# Minibinder variants against hydrogenase maturation protease

The target is a bacterial hydrogenase maturation protease.

Target sequence: MDWSKMFTSRVVVFGCGNTLIGDDAVGPRVIELLEKDPDMPDDVALLDVGTSIRSMLFDLINIDPKPQRIIIIDATTAHGREPGEIFEIDVDHMDPKKVNDFSLHMFPTVNLLKELTLNTAIEVKVVVIQTGYIPEVFDERMSPEVSAAVPHIASRVKALCLEPAKS

Starting binder sequence: SDRIERFLDLMENWGRDFEEVLREIEKNIKNKYFEALILEQEARFLKNRAEELRHNGHDSRKVRRLERDFEDLLRRVRRVIRRIERAQ

Folding the sequences together gives this model.
């Protein structure tokens, strides 16, 4: 993995998750799809980070240079949504006590995300996918609903990569 | 200086968040295996970063305390993982 791209690219996309735990594979799967897209800009880094997202965020807070934007793709077990449903988390207005609402069961990352938004110029986008299947044993299979969502997540993430800088 | 102190504060806050999660897992290990494996990975990261600071010119009481706290966290997480594995 070329770690230097995390710091030198204009935009960095982090695919989070464990490919051996059902729908938690969605982040890495979106990265795989985007890597095959010939229209992705050369200044966008596409990184399958597995379960190491906190380490990446910690280093982004503390090491220069920094990208203009990061986009984090993650899975959620939040209530009230359908499997495969895609939404964005508003990091700037997120109440730390509502972390459980997003079911970030893999990553208690709220403090690191707030540090990025408050103390760096990095624009942070978090795209989450509602899961339908998270097994208690290793299983590489994703649910039909989340599998069908992968191309739609990739399209939304690609659009976010192409947005102009806000400042 | 300010940058190192901020670095240490981030590590300390991160460790407190994980300790809260770990306490909940210690109370009820059901369906917590993959979360516990992630906590082990994170505890190792924090311990290694404190150790690096100590060896690279930032050997202070706070750094030594954090290193000990993360070693302790790592031991606790590994104990929980063994409990989960024996229960499976």
């Amino acid at each position: 993995m070329d770690w230097s791209k995390m710091f030198t690219s204009r935009v960095v996309v982090f695919g989070c998750g464990n490919t051996l735990i059902g729908d938690d594979a969605v982040g890495p799967r979106v990265i795989e799809l985007l890597e095959k897209d010939p229209d992705m800009p050369d200044d966008v880094a596409l990184l399958d980070v597995g379960t190491s997202i906190r380490s990446m965020l910690f280093d982004l807070i503390n090491i220069d240079p920094k990208p203009q934007r990061i986009i984090i793709i993650d899975a959620t077990t939040a209530h009230g949504r359908e499997p495969g449903e895609i939404f964005e988390i508003d990091v700037d207005h997120m109440d730390p006590k509502k972390v459980n609402d997003f079911s970030l069961h893999m990553f208690p990352t709220v403090n690191l995300l707030k540090e990025l938004t408050l103390n760096t110029a990095i624009e942070v986008k978090v795209v989450v996918i509602q899961t339908g299947y998270i097994p208690e044993v290793f299983d590489e299979r994703m649910s039909p609903e989340v599998s069908a969502a992968v191309p739609h997540i990739a399209s939304r993430v690609k659009a976010l990569c192409l947005e102009p800088a806000k400042s | 200086s300010d940058r190192i102190e901020r670095f240490l504060d981030l590590m300390e806050n991160w460790g407190r968040d994980f300790e809260e999660v770990l306490r909940e897992i210690e109370k009820n290990i059901k369906n917590k295996y993959f979360e516990a494996l992630i906590l082990e990975q994170e505890a190792r990261f924090l311990k290694n970063r404190a150790e690096e600071l100590r060896h690279n010119g930032h050997d202070s009481r706070k750094v030594r305390r954090l290193e000990r706290d993360f070693e302790d966290l790592l031991r606790r997480v590994r104990r929980v993982i063994r409990r989960i594995e024996r229960a499976q």

All structures and binding effects described here are computed predictions, not measurements.

## Trial 1: L10M

The predicted binding verdict on L10M in the binder: worsened. L10, on the first helix, rests against target E115, and with methionine the binder has no reliable placement. A compact, branched side chain may fit here better than a longer, flexible one. The starting design remains the parent, the best so far and the basis for the next swap.

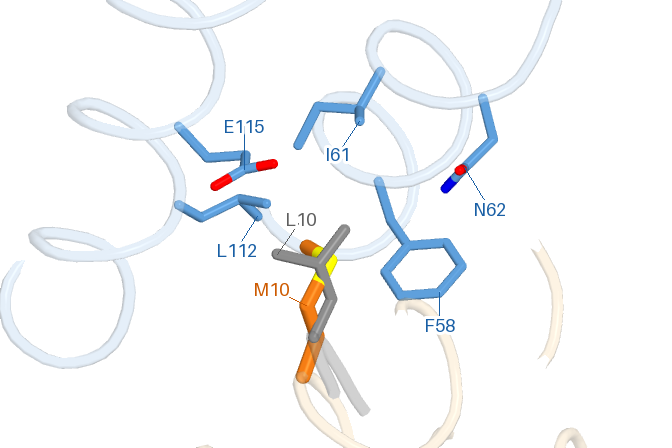
L10M near target F58, L112 and E115, with the old side chain gray, the new one orange and target residues blue. Dashes in these pictures mark polar contacts in a single prediction; some don't hold up in repeat predictions, and the text doesn't count them.

## Trial 2: E42D

For E42D, the computed call is far better. Both acids, on the binder's second helix, lie against target R54 and form a salt bridge with it. Elsewhere, binder L10 gains contact with target F58 and binder Q41 gains a hydrogen bond to R54, while binder R6 loses its salt bridge to target E115. Aspartate, one methylene shorter, may keep the charge pair while letting its neighbours settle closer. E42D is carried forward.

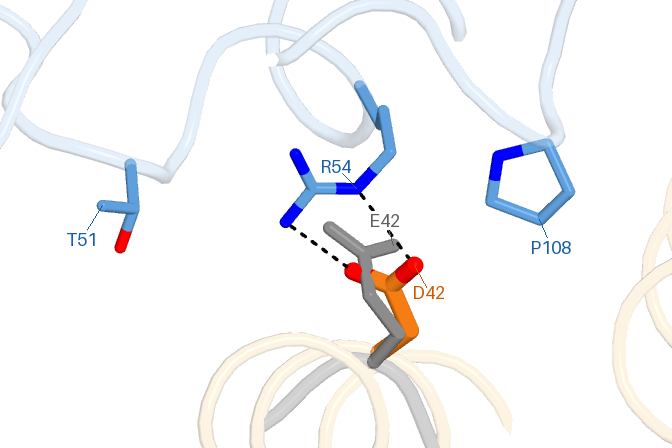
E42D with target T51, R54 and P108.

## Trial 3: W14I

What W14I does to predicted binding is weaken it. The first-helix tryptophan spans target R54, F58, T109 and L112, whereas isoleucine reaches only F58 and L112. Binder Q41 also loses its bond to R54. Binder D17 and F18 pick up target P108, and F18 meets R54, but this apparently cannot replace the broad indole ring. W14 stays.

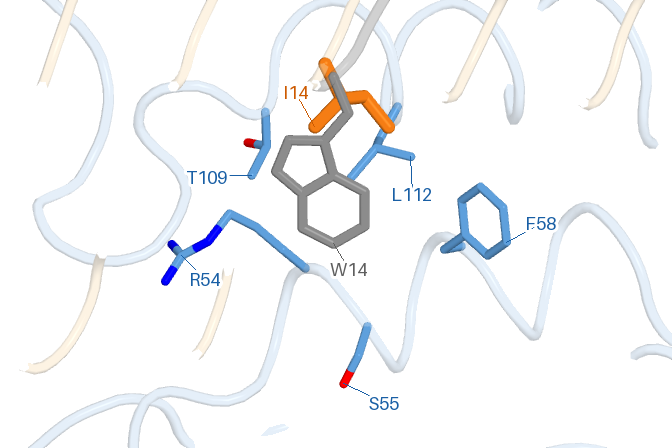
W14I among target R54, F58, T109 and L112.

## Trial 4: I38L

Checked in silico, I38L looks like a wash. On the second helix, leucine keeps isoleucine's contact with target T51 and adds target R54 and H105, while binder R6 regains target E115 and N119. The added contacts bring no clear benefit, and the parent is unchanged.

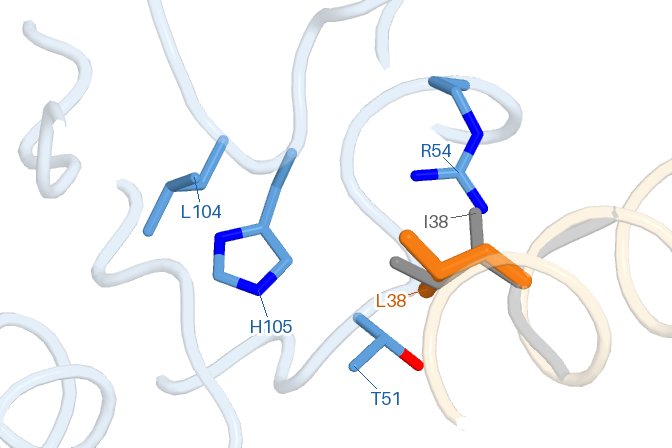
I38L beside target T51, R54 and H105.

## Trial 5: F7H

The F7H mutant is expected to bind much less avidly than the parent. The first-helix phenylalanine lies against target F58 and N62; histidine keeps only N62. Binder F18 gains target P108, but binder L10 loses target E115 and binder Q41 its bond to target R54. A polar ring is probably a poor partner for F58, and the swap is dropped.

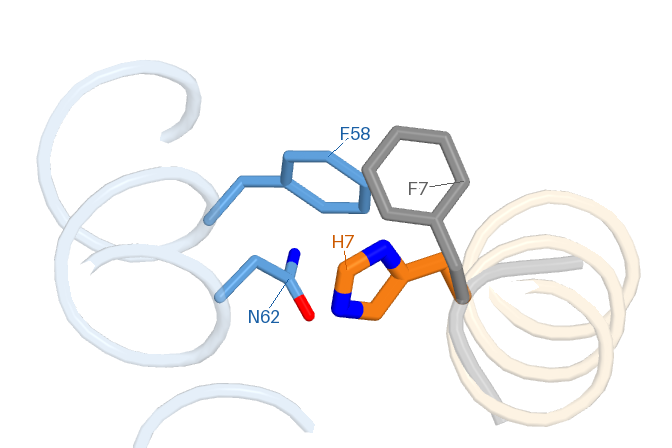
F7H with target F58 and N62.

## Trial 6: Q41N

The verdict on Q41N is worse modelled binding. From the second helix, glutamine hydrogen-bonds to target T51, S52 and R54, while asparagine only grazes T51. The same amide on a shorter stem seems unable to reach these partners. Binder D17 gains contact with target P108, but the parent keeps Q41.

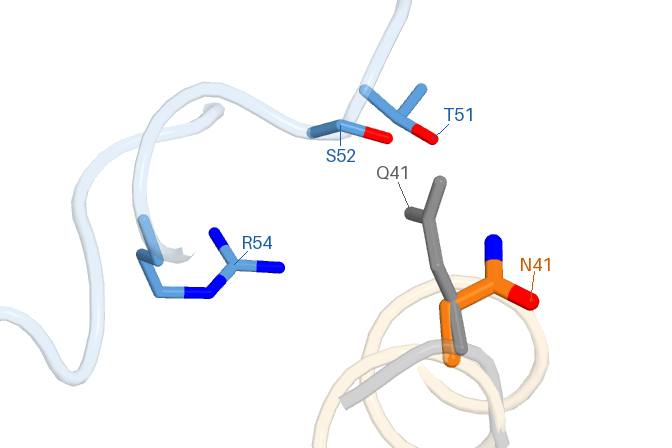
Q41N facing target T51, S52 and R54.

## Trial 7: Q41Y

For Q41Y, the predicted call is far worse. Tyrosine leans on target S52 and S55 and hydrogen-bonds to S55, giving up glutamine's bonds to target T51, S52 and R54. Taken with Q41N, this suggests that both reach and the arrangement of polar groups matter. The swap is discarded.

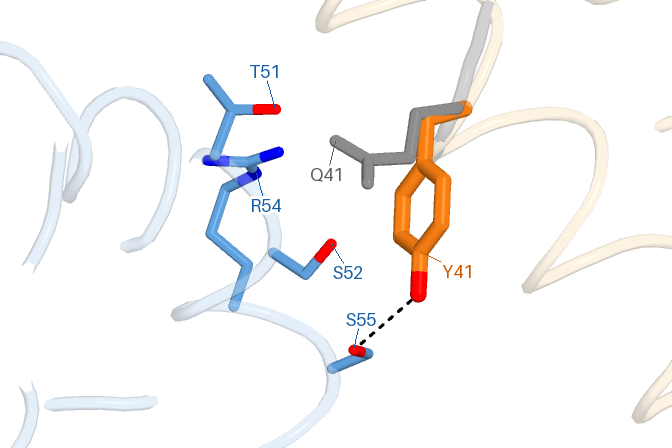
Q41Y with target T51, S52, R54 and S55.

## Trial 8: R3K

R3K leaves predicted binding about as it is. Early in the first helix, arginine hydrogen-bonds to the backbone of target N62; lysine merely brushes target N62 and D64. The salt bridge from binder R6 to target E115 returns, possibly offsetting the loss. The parent retains R3.

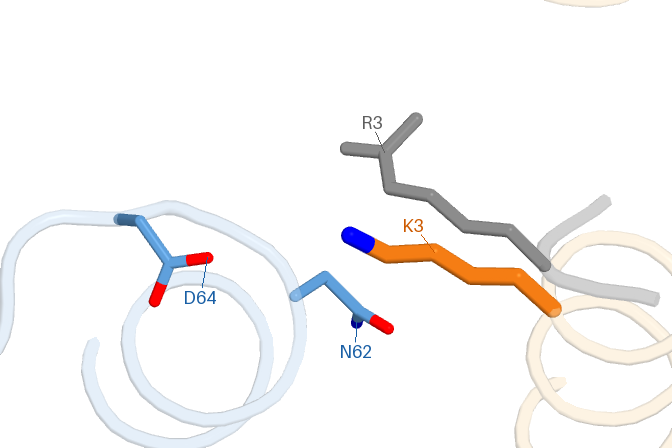
R3K near target N62 and D64.

## Trial 9: D42Y

In silico, D42Y looks like a severe downgrade. The swap removes the charge that pairs with target R54, and no dependable bound arrangement emerges. Lost attraction and the bulk of the ring could both contribute. D42 stays.

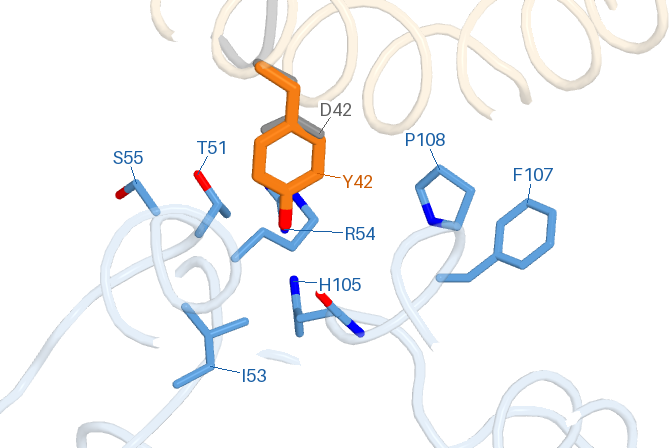
D42Y laid onto the parent's pose, with target T51, R54, H105 and P108.

## Trial 10: M11V+N13G+Q41H

The M11V+N13G+Q41H mutant is predicted to bind far less avidly than the parent. Before the swaps, first-helix M11 touches target F58, binder N13 skims target N111, and binder Q41 bonds to target T51, S52 and R54. The variant's placement is uncertain. Valine has less reach, glycine can destabilize a helix, and histidine changes the hydrogen-bond geometry, but their effects cannot be separated. None is kept.

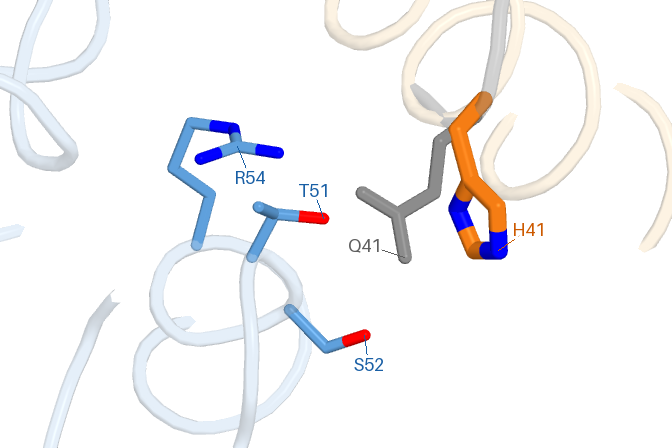
Q41H laid onto the parent's pose, with target T51, S52 and R54.

## Trial 11: W14Y

The computed binding verdict on W14Y: worsened. Tyrosine keeps target R54 and F58, hydrogen-bonds to R54 and adds target P108, but gives up target T109 and L112. Binder Q41 again loses its bond to R54. As both isoleucine and tyrosine fall short, tryptophan's size and shape probably matter beyond hydrophobicity or aromaticity alone. W14 is retained.

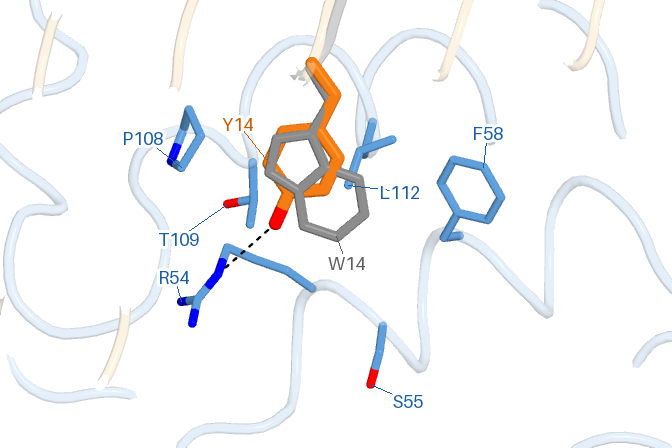
W14Y among target R54, F58, P108, T109 and L112.

## Trial 12: F7N

For F7N, the modelled call is far worse. The ring that meets target F58 and N62 gives way to a short amide, and the binder cannot be placed with confidence. As with histidine, the likely cost is lost nonpolar surface against F58. The parent stands.

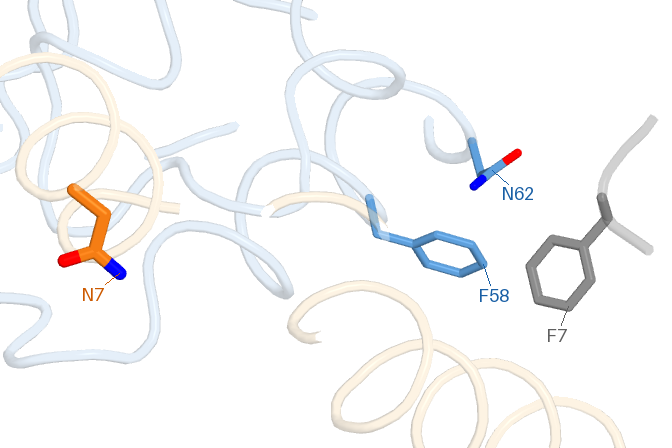
F7N laid onto the parent's pose, beside target F58 and N62.

## Trial 13: D42W

What D42W does to predicted binding is weaken it sharply. Tryptophan cannot reproduce aspartate's salt bridge to target R54, and the resulting complex is poorly defined. Across the residues tried, this site appears to prefer a side chain that is both small and acidic. D42 remains.

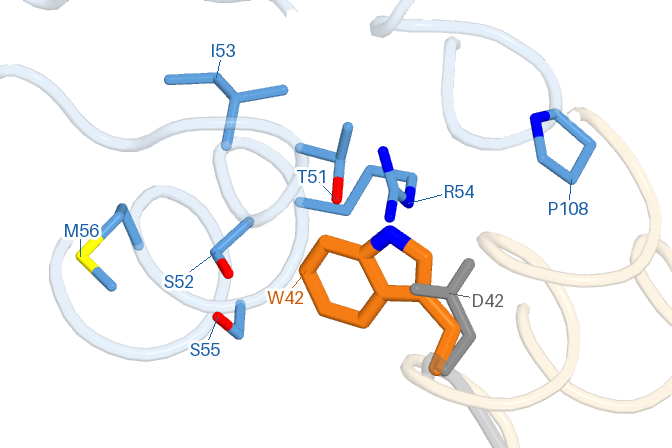
D42W laid onto the parent's pose, with target T51, R54, S55 and P108.

## Trial 14: F7M

Checked in silico, F7M looks like an upgrade. Methionine touches target F58 and N62 just as phenylalanine does, and binder D17 gains target P108. The contacts hardly explain the gain, though a flexible nonpolar chain may adapt to this surface better than a rigid ring. F7M joins E42D in the parent.

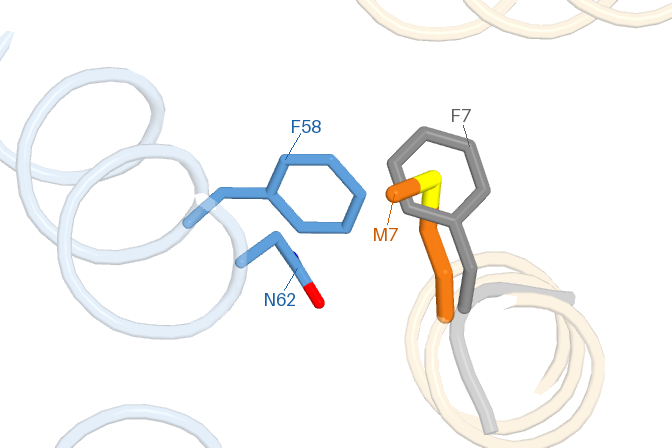
F7M against target F58 and N62.

## Trial 15: R6E+D17G+N31D

The R6E+D17G+N31D mutant is expected to bind much less avidly than the parent, and its pose is unreliable. In the parent, first-helix R6 has no stable partner, D17 on the same helix touches target P108, and loop residue N31 hydrogen-bonds to target E136. The new acids might repel target E115 and E136, and glycine might loosen the helix, but no single cause is isolated. The set is dropped.

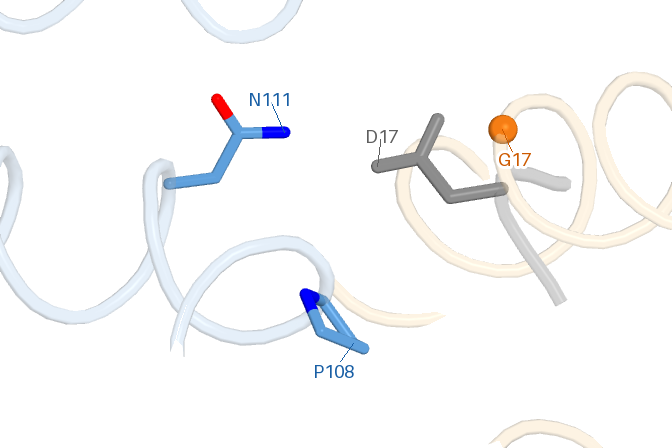
D17G near target P108 and N111.

## Trial 16: F18V+N31G+E35D

The verdict on F18V+N31G+E35D is improved predicted binding. Neither first-helix F18 nor second-helix E35 holds a steady contact in the parent; afterwards V18 grazes target P108 and D35 rests on target F107. In the binder's loop, G31 gives up the hydrogen bond to target E136 and scarcely reaches it.

Elsewhere, binder W14 adds target S55 and binder Q41 packs against target T51, while binder D17 leaves P108. The interface may settle a little differently, but the credit belongs to the set. All three swaps are carried forward.

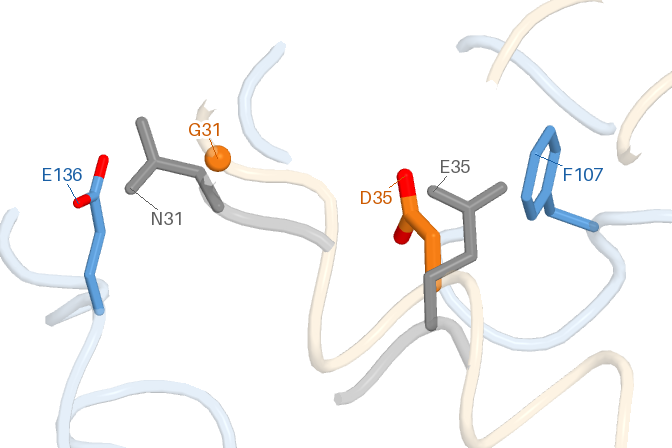
N31G+E35D with target F107 and E136.

## Trial 17: M7H

For M7H, the computed call is far worse. Methionine sits against target F58 and N62, whereas the histidine variant finds no convincing pose. The result echoes F7H in a different parent, reinforcing the inference that a polar ring is unsuited here. M7 stays.

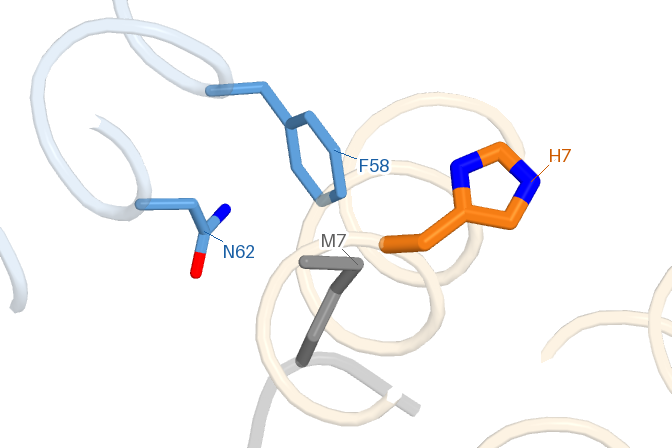
M7H laid onto the parent's pose, with target F58 and N62.

## Trial 18: M7E+E20I+N28D

M7E+E20I+N28D leaves modelled binding essentially as it is. Glutamate keeps methionine's contacts with target F58 and N62, while binder positions 20 (first helix) and 28 (loop) have no steady partner before or after. Glutamate's methylenes may mimic methionine's flexible stem, so polarity alone may not explain the histidine and asparagine results. Compensation by the other swaps remains possible. The parent is unchanged.

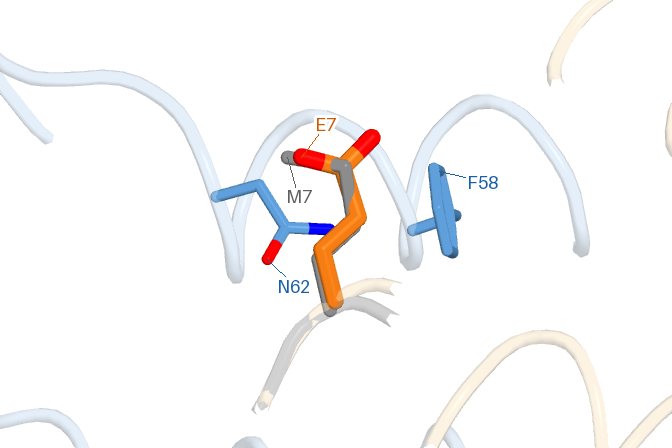
M7E beside target F58 and N62.

## The design carrying F7M+F18V+N31G+E35D+E42D

The best design overall is the one from trial 16, which has a confidently modelled interface and is predicted to bind far better than the start.

Final binder sequence: SDRIERMLDLMENWGRDVEEVLREIEKNIKGKYFDALILEQDARFLKNRAEELRHNGHDSRKVRRLERDFEDLLRRVRRVIRRIERAQ

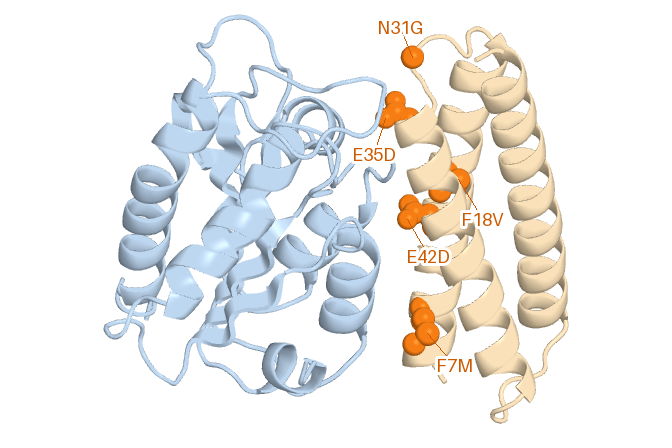
The whole final complex, with the target pale blue, the binder pale orange and side chains that differ from the start as orange spheres.

## What the predictions favor

On the binder's first helix, the predictions favor a nonpolar cluster of M7, L10, M11 and W14 around target F58. Leucine is preferred to methionine at 10, and tryptophan to smaller residues at 14. Position 7 suits a long, flexible side chain such as methionine.

On the second helix, they favor a short acid at 42 for target R54 and glutamine at 41 for target T51, S52 and R54. Isoleucine and leucine serve about equally at 38. Binder F34 covers target I21 and E136 to F138, binder F45 meets target S55 and F58, and binder R49 pairs with target D59, although no trial varies these three. Binder V18, G31 and D35 are supported only as a group.

The swaps to avoid, by these predictions, are histidine or asparagine at binder position 7, isoleucine or tyrosine at 14, a shorter amide or tyrosine at 41, and large aromatics at 42.